# Editing a minibinder against an SRPBCC family protein

Our target is an SRPBCC family protein from Actinomycetes.

Target sequence: MDTTQPVAVQAHYTAVKKLGHWTTARRFEVRARRGMAVLDLRSPRIEQGEIEVRLDLDHSMVKLLLPEDAVVDHWDLHWLGRGRVKDHEAPRAEGGRRVRLVGEIRHGEVRVRRGGIAMLSAMFSRAYVEDLRRAHREGGMPTVDDPTRVA

Starting minibinder: SRNDFHLNLDNPDSPEAKELIALVEEWKAGGDRDVVLAKAEALNDAVIHPDADEVDENLLAQIIRFMKYLKDQ

Predicted starting complex, target first:
């Protein structure tokens, strides 16, 4: 039984991007009102076990960047208006990282990106540009585009 | 002053981006705050649920920032 507090992400009339190695937690609470949030959950530093994302969205979009093998379960997600989970790259086989979506969405959308598409999504960010500059200065590699890479 | 809001659009040529530019110009020209805000909200809704699978995240972020700016006026 997991008793840790979920990591809170709030986007009230704002856009929030959490990319790369921003967390080790596997439980999240996302609240958004007229907002946008991108949560990068590809990091191997995230605790083993099921990732739970509790959503409370209103006229908002949430994008999840997930490992290539992630299996998304959104059976318990409640919809109060227009919206859907858009997940075009769902894996062919089960047994990968399990991600469970719960909570309520009132006019909203959840988009799932994996693999190369998730990598490209992360690269369209100020965080990636800053990470690239830091890597060049220090002689390392960026990790925002692909957090499975050794920095 | 109404000239303190500036857009930073990655892709200014799309129909949705042009609509946002026009709304900002309507505001600068003295448009009613509540009318322009309602139009920005409608554009926000349209961009979240596009017919295509892609969302222009920069555009969405700029729409959101404009809505917040108008609310604070």
């Amino acid at each position: 039984m997991d008793t840790t507090q979920p990591v809170a992400v709030q986007a009230h009339y704002t856009a929030v991007k959490k990319l790369g190695h921003w967390t080790t937690a596997r439980r999240f609470e996302v609240r958004a009102r007229r907002g946008m949030a991108v949560l990068d959950l590809r990091s191997p530093r995230i605790e083993q076990g099921e990732i739970e994302v509790r959503l409370d969205l209103d006229h908002s979009m949430v994008k999840l960047l997930l490992p290539e093998d992630a299996v998304v379960d959104h059976w318990d997600l409640h919809w109060l208006g227009r919206g859907r989970v858009k997940d075009h790259e769902a894996p062919r086989a089960e047994g990968g990282r399990r991600v469970r979506l719960v909570g309520e969405i009132r006019h909203g959308e959840v988009r799932v990106r994996r693999g190369g598409i998730a990598m490209l999504s992360a690269m369209f960010s100020r965080a990636y540009v800053e990470d690239l500059r830091r890597a060049h200065r220090e002689g390392g590699m960026p990790t925002v585009d692909d957090p499975t890479r050794v920095a | 002053s109404r000239n303190d809001f500036h857009l930073n659009l990655d892709n200014p040529d799309s129909p949705e981006a042009k609509e946002l530019i026009a709304l900002v110009e309507e505001w600068k020209a003295g448009g009613d705050r509540d009318v322009v805000l309602a139009k920005a909200e409608a554009l926000n809704d349209a961009v979240i649920h596009p017919d295509a699978d892609e969302v222009d995240e920069n555009l969405l972020a700029q729409i959101i920032r404009f809505m917040k700016y108008l609310k604070d006026q």

Every structure here is computed rather than measured, so take each effect on binding as a prediction.

## 1. H49F

We begin with H49F, which scores far below the starting design. In the binder's second helix, His49 rests against the target's Arg82 and Gly108. Phenylalanine keeps a ring but gives up the polar nitrogens, which may matter beside an arginine. The mutant cannot be placed reliably on the target, though, so that remains a guess.

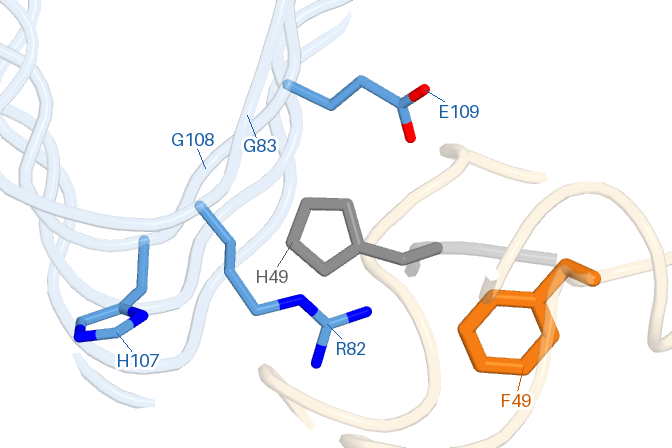
H49F overlaid on the earlier pose, with the old side chain gray, the new one orange, and target residues including Arg82 and Gly108 blue. Here and below, any dashes link polar atoms that lie close in one sampled model; the text follows the consensus of the predictions, so the two can differ.

## 2. E41D/L60A/K71A

Next comes E41D/L60A/K71A, and predicted binding is greatly reduced. In the starting binder, Glu41 touches target Arg34, while Leu60 and Lys71, in the third helix, lie against the target's Met36/Met61 pair and Tyr13, respectively. Alanines would plausibly strip away that packing, but with simultaneous edits and no dependable pose, we cannot assign blame.

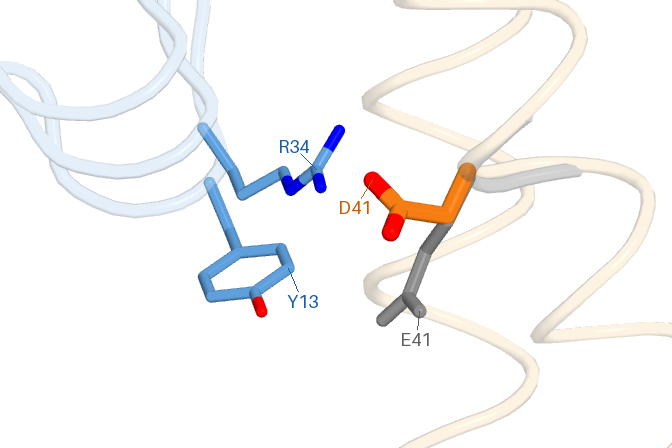
E41D overlaid on the earlier pose, beside target Tyr13 and Arg34.

## 3. A61M

A61M leaves predicted binding about unchanged. Ala61, in the binder's third helix, only grazes target Ala15 and Met36, whereas methionine reaches far enough to settle against Met36. Other contacts come and go, perhaps cancelling any benefit. The starting design remains the running best.

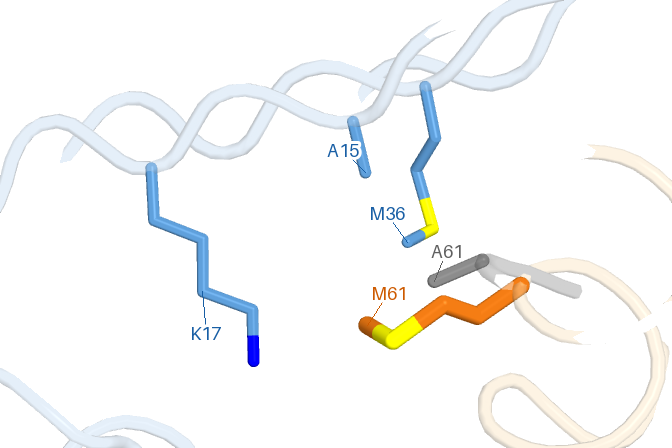
A61M with target Ala15, Lys17 and Met36.

## 4. E41D

Now take E41D alone: it scores about level with the running best. Glu41, in the binder's second helix, leans on target Arg34 and shares a backbone hydrogen bond with it. Aspartate forms a salt bridge instead, but binder Asn44 and Asp45 lose their bonds to that arginine, which looks like an even trade. This suggests that mutant 2 suffers from its alanines, or from the combination.

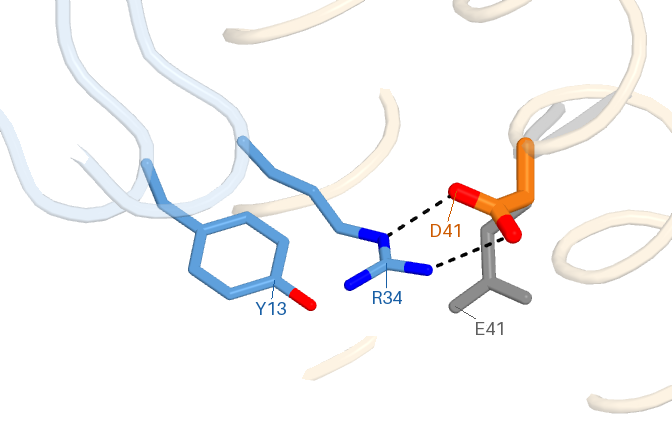
E41D beside target Tyr13 and Arg34.

## 5. E57M

E57M is predicted to diminish binding sharply. From the binder's third helix, Glu57 forms salt bridges with target Lys17 and Lys63 while touching Met36. Methionine keeps that touch and adds target Met61, but it has no charge to offer the lysines. Extra hydrophobic contact apparently cannot replace the charge pairing.

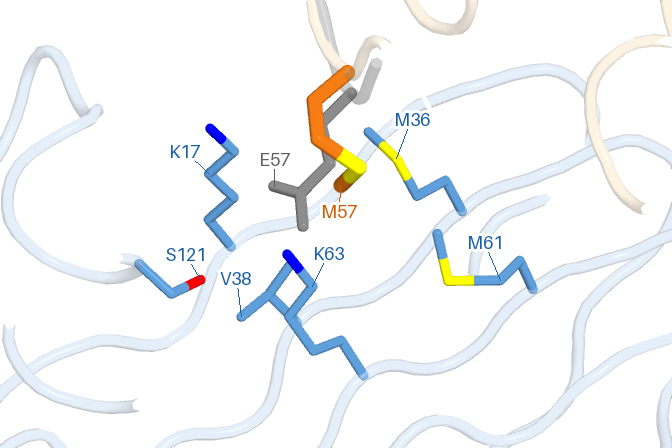
E57M among target Lys17, Met36, Met61 and Lys63.

## 6. D45P

With D45P, the mutant comes out far behind in the prediction. Asp45, in the binder's second helix, makes a salt bridge with target Arg34. Proline removes the charge and also lacks the backbone hydrogen that helps hold a helix together. Either could matter, and we have no trustworthy pose to help us decide.

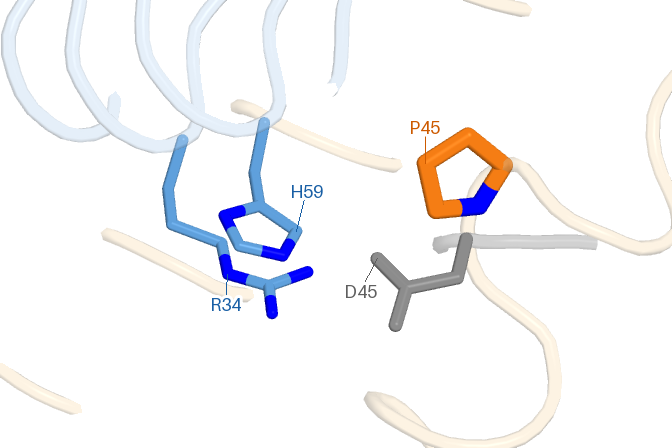
D45P overlaid on the earlier pose, near target Arg34 and His59.

## 7. D45Y/V55I/E57L

The combination D45Y/V55I/E57L scores far below the running best. Binder Val55, a loop residue lying against target Arg111, grows only a little. The other edits remove the acids that pair with the target's Arg34, Lys17 and Lys63. Lost charge is a reasonable suspect, although the mutant's placement is too uncertain to show new contacts.

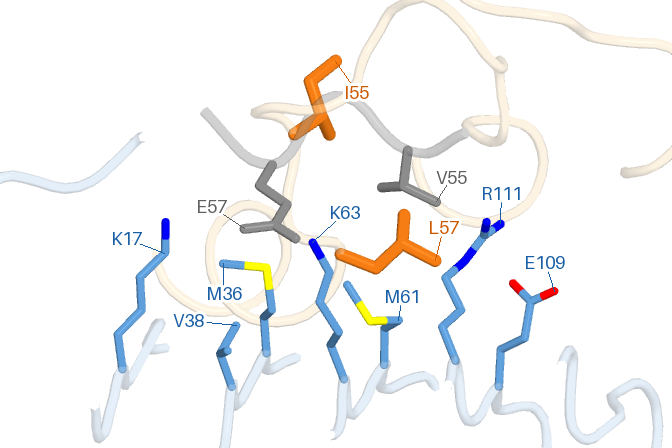
V55I/E57L overlaid on the earlier pose, with target Lys17, Met36, Lys63 and Arg111.

## 8. L60Y

L60Y is predicted to boost binding, and it becomes the running best. Like leucine, the binder's new tyrosine sits against target Met36 and Met61, whose flexible side chains generally suit aromatic rings. Elsewhere, binder Asp45, His49 and Pro50 gain backbone hydrogen bonds with target Arg82, Lys86 and Arg84, respectively, while some packing disappears. The benefit may therefore come from a wider adjustment of the interface.

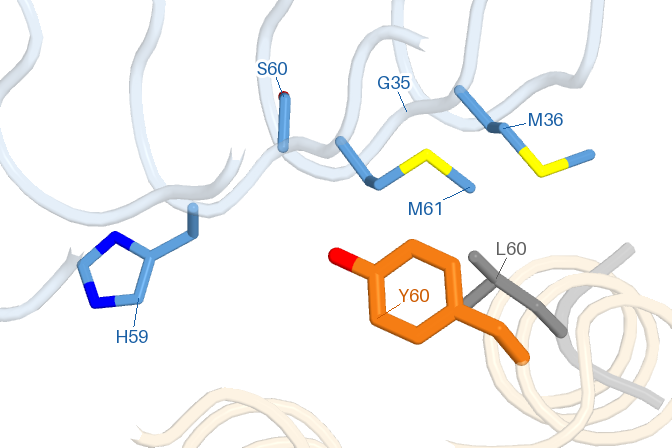
L60Y with target Gly35, Met36 and Met61.

## 9. I64Q

Add I64Q to that design, and predicted binding is reduced. Ile64, in the binder's third helix, nestles among target Tyr13, Thr14, Arg34 and Gly35. Glutamine gains a hydrogen bond to the Gly35 backbone but lets go of Tyr13, and the bonds around Arg34 rearrange. This spot seems to value a branched hydrophobic side chain over an added polar bond.

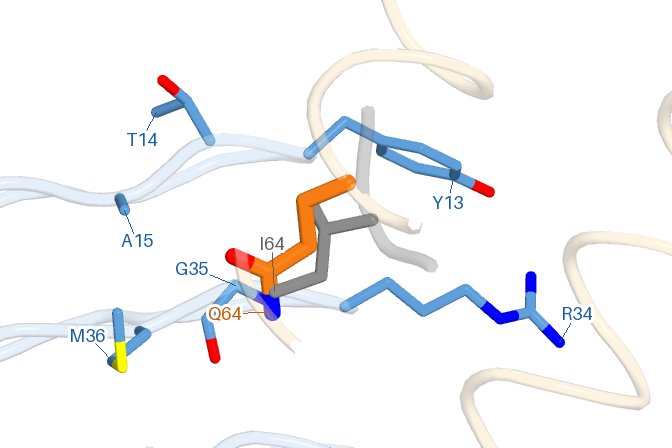
I64Q among target Tyr13, Thr14, Arg34 and Gly35.

## 10. E41A

What about E41A? It comes out far behind the running best in the prediction. Binder Glu41 has both packing and a backbone hydrogen bond with target Arg34, which alanine scarcely reaches. Binder Asp45 also loses its bonds to target His59 and Arg82. Since aspartate is tolerated at 41, shortening may be acceptable as long as the residue still engages Arg34.

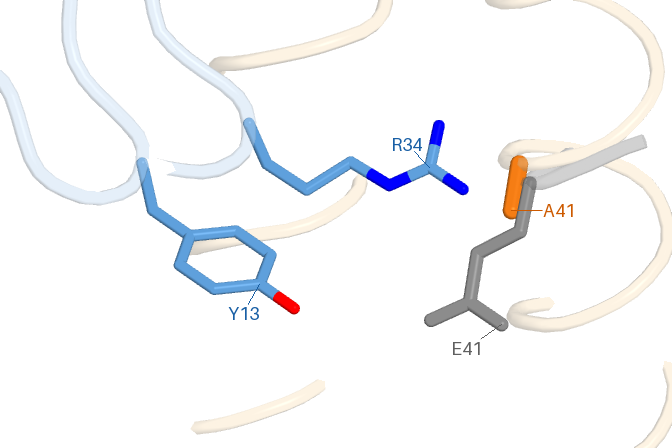
E41A beside target Tyr13 and Arg34.

## 11. P50S

P50S scores above the running best, so we carry it forward with L60Y. In the binder's loop, Pro50 lies against target Gly83 and Arg84, with a backbone hydrogen bond to the latter. Serine gives up the packing but has backbone hydrogen bonds with target Arg84, Lys86 and Arg111. Binder Ile48 also settles against target His59 and Ser60. Removing proline's rigid ring may let the loop fit more closely.

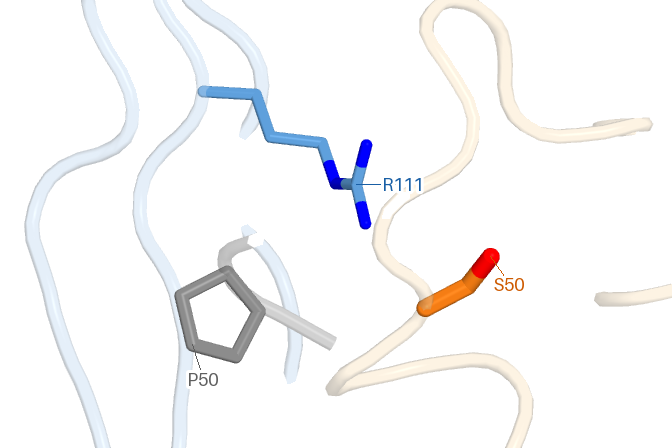
P50S near target Arg111, with the old binder overlaid on the new pose.

## 12. E41R

For E41R, predicted binding is reduced. The binder's new arginine keeps the packing and backbone hydrogen bond that glutamate has with target Arg34, but it puts positive charge next to positive charge. Repulsion is the likely cost, and the retained contacts may explain why the setback is milder than with alanine.

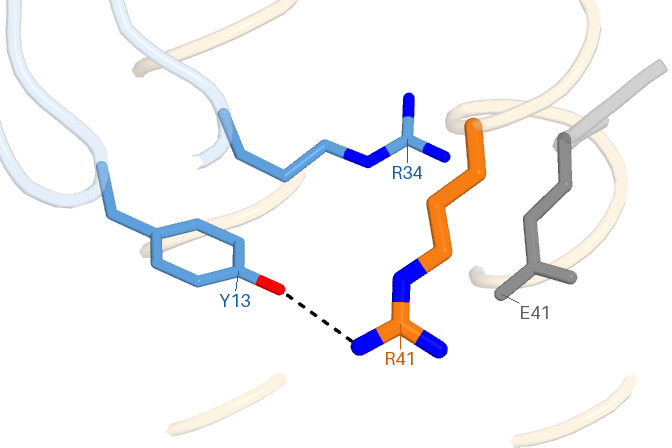
E41R beside target Tyr13 and Arg34.

## 13. D45E

D45E scores far below the running best. Notice that the charge is the same, and the side chain is just one carbon longer. Yet binder Glu45 loses the salt bridge to target Arg34 and merely brushes His59 and His107. Binder Glu41 and Asn44 lose their hydrogen bonds to Arg34 too. Position 45 appears to need a particular reach as well as a negative charge.

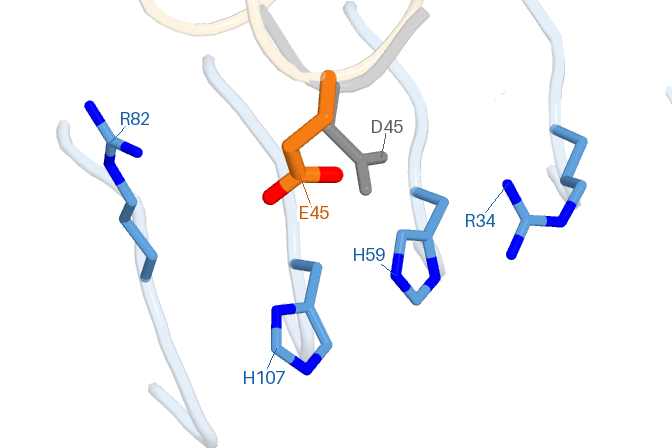
D45E with target Arg34, His59, Arg82 and His107.

## 14. M67W

M67W is predicted to diminish binding greatly. In the binder's third helix, Met67 contacts target Tyr13 and Arg34, and so does tryptophan. The losses lie elsewhere: binder Glu41 and Tyr60 drop hydrogen bonds to target Arg34 and Met61, and binder Ile64 leaves target Thr14. Perhaps the bulky, rigid ring nudges the surrounding interface out of place.

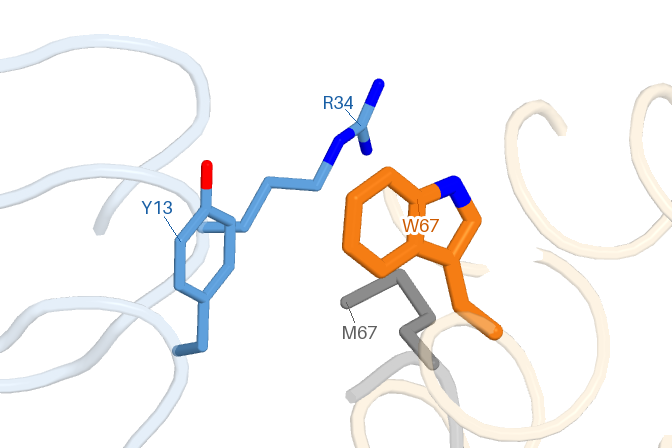
M67W against target Tyr13 and Arg34.

## 15. D45N/D51P/K68T

In the prediction, D45N/D51P/K68T comes out far behind. Binder Asn45 hydrogen-bonds to target Arg34 and His59 in place of the Arg34 salt bridge. In the binder's loop, Pro51 forfeits aspartate's salt bridge to target Arg84 and its backbone bond with Lys86. Binder Thr68 swaps lysine's packing against target Tyr13 for a bond to its backbone. The whole pose shifts, so although lost charge may contribute, we cannot single out one edit.

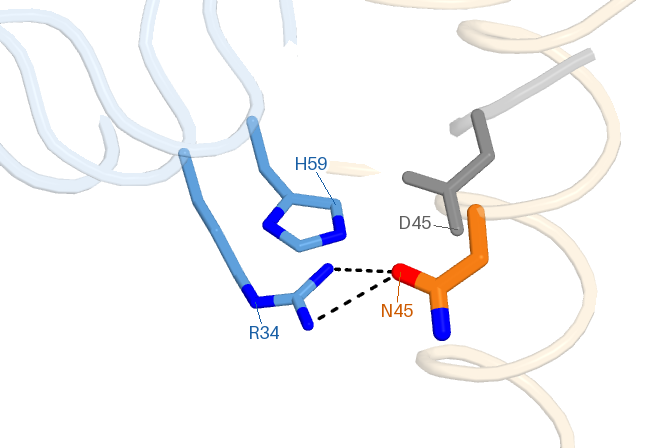
D45N beside target Arg34 and His59.

## 16. N44H/I48L/Y60L

With N44H/I48L/Y60L, predicted binding is improved, giving us a new running best. In the binder's second helix, His44 keeps asparagine's hydrogen bond to target Arg34 and adds packing against it. Binder Leu48 still touches target His59 and Ser60, trading Gly108 for Met61 and Glu109. Binder position 60 returns to leucine, staying against the target methionines but losing tyrosine's bonds to the Gly35 and Met61 backbone. Broader packing may outweigh that loss, but the credit belongs to the edits together.

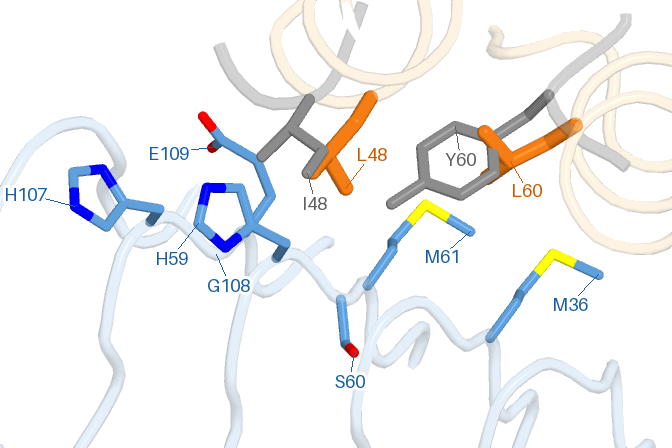
I48L/Y60L with target Met36, His59, Ser60, Met61 and Glu109.

## What this target wants

The overall best is mutant 16, which differs from the start by N44H/I48L/P50S. It scores far above the starting design, and its interface is modelled with confidence.

Final sequence: SRNDFHLNLDNPDSPEAKELIALVEEWKAGGDRDVVLAKAEALHDAVLHSDADEVDENLLAQIIRFMKYLKDQ

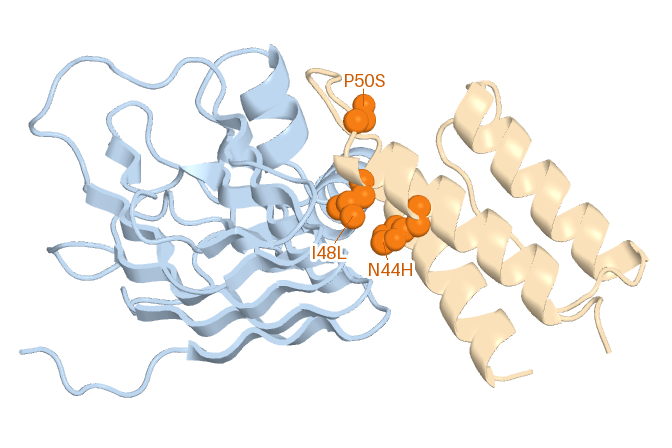
The final complex, with the target pale blue, the binder pale orange, and side chains that differ from the start as orange spheres.

So what should you take home? First, the predictions favor well-placed acids facing the target's positive charges. Binder Asp45 pairs with target Arg34, supported by an acid at binder position 41 and, in the best design, His44. Binder Glu57 meets target Lys17 and Lys63. In the binder's loop, Asp51 meets target Arg84, and the untested Glu54 meets target Lys63 and Arg113.

Second, they favor fitted hydrophobic packing: leucine or tyrosine at binder position 60 against target Met36 and Met61, and binder Ile64 and Met67 against target Tyr13 and Arg34. Around the end of the binder's second helix, they favor histidine over phenylalanine at 49 and serine over proline at 50, while Leu48 has support only as part of a combination.

Finally, the predictions argue against removing the binder's charge at 57, lengthening the acid or placing proline at 45, and putting alanine or arginine at 41, glutamine at 64 or tryptophan at 67.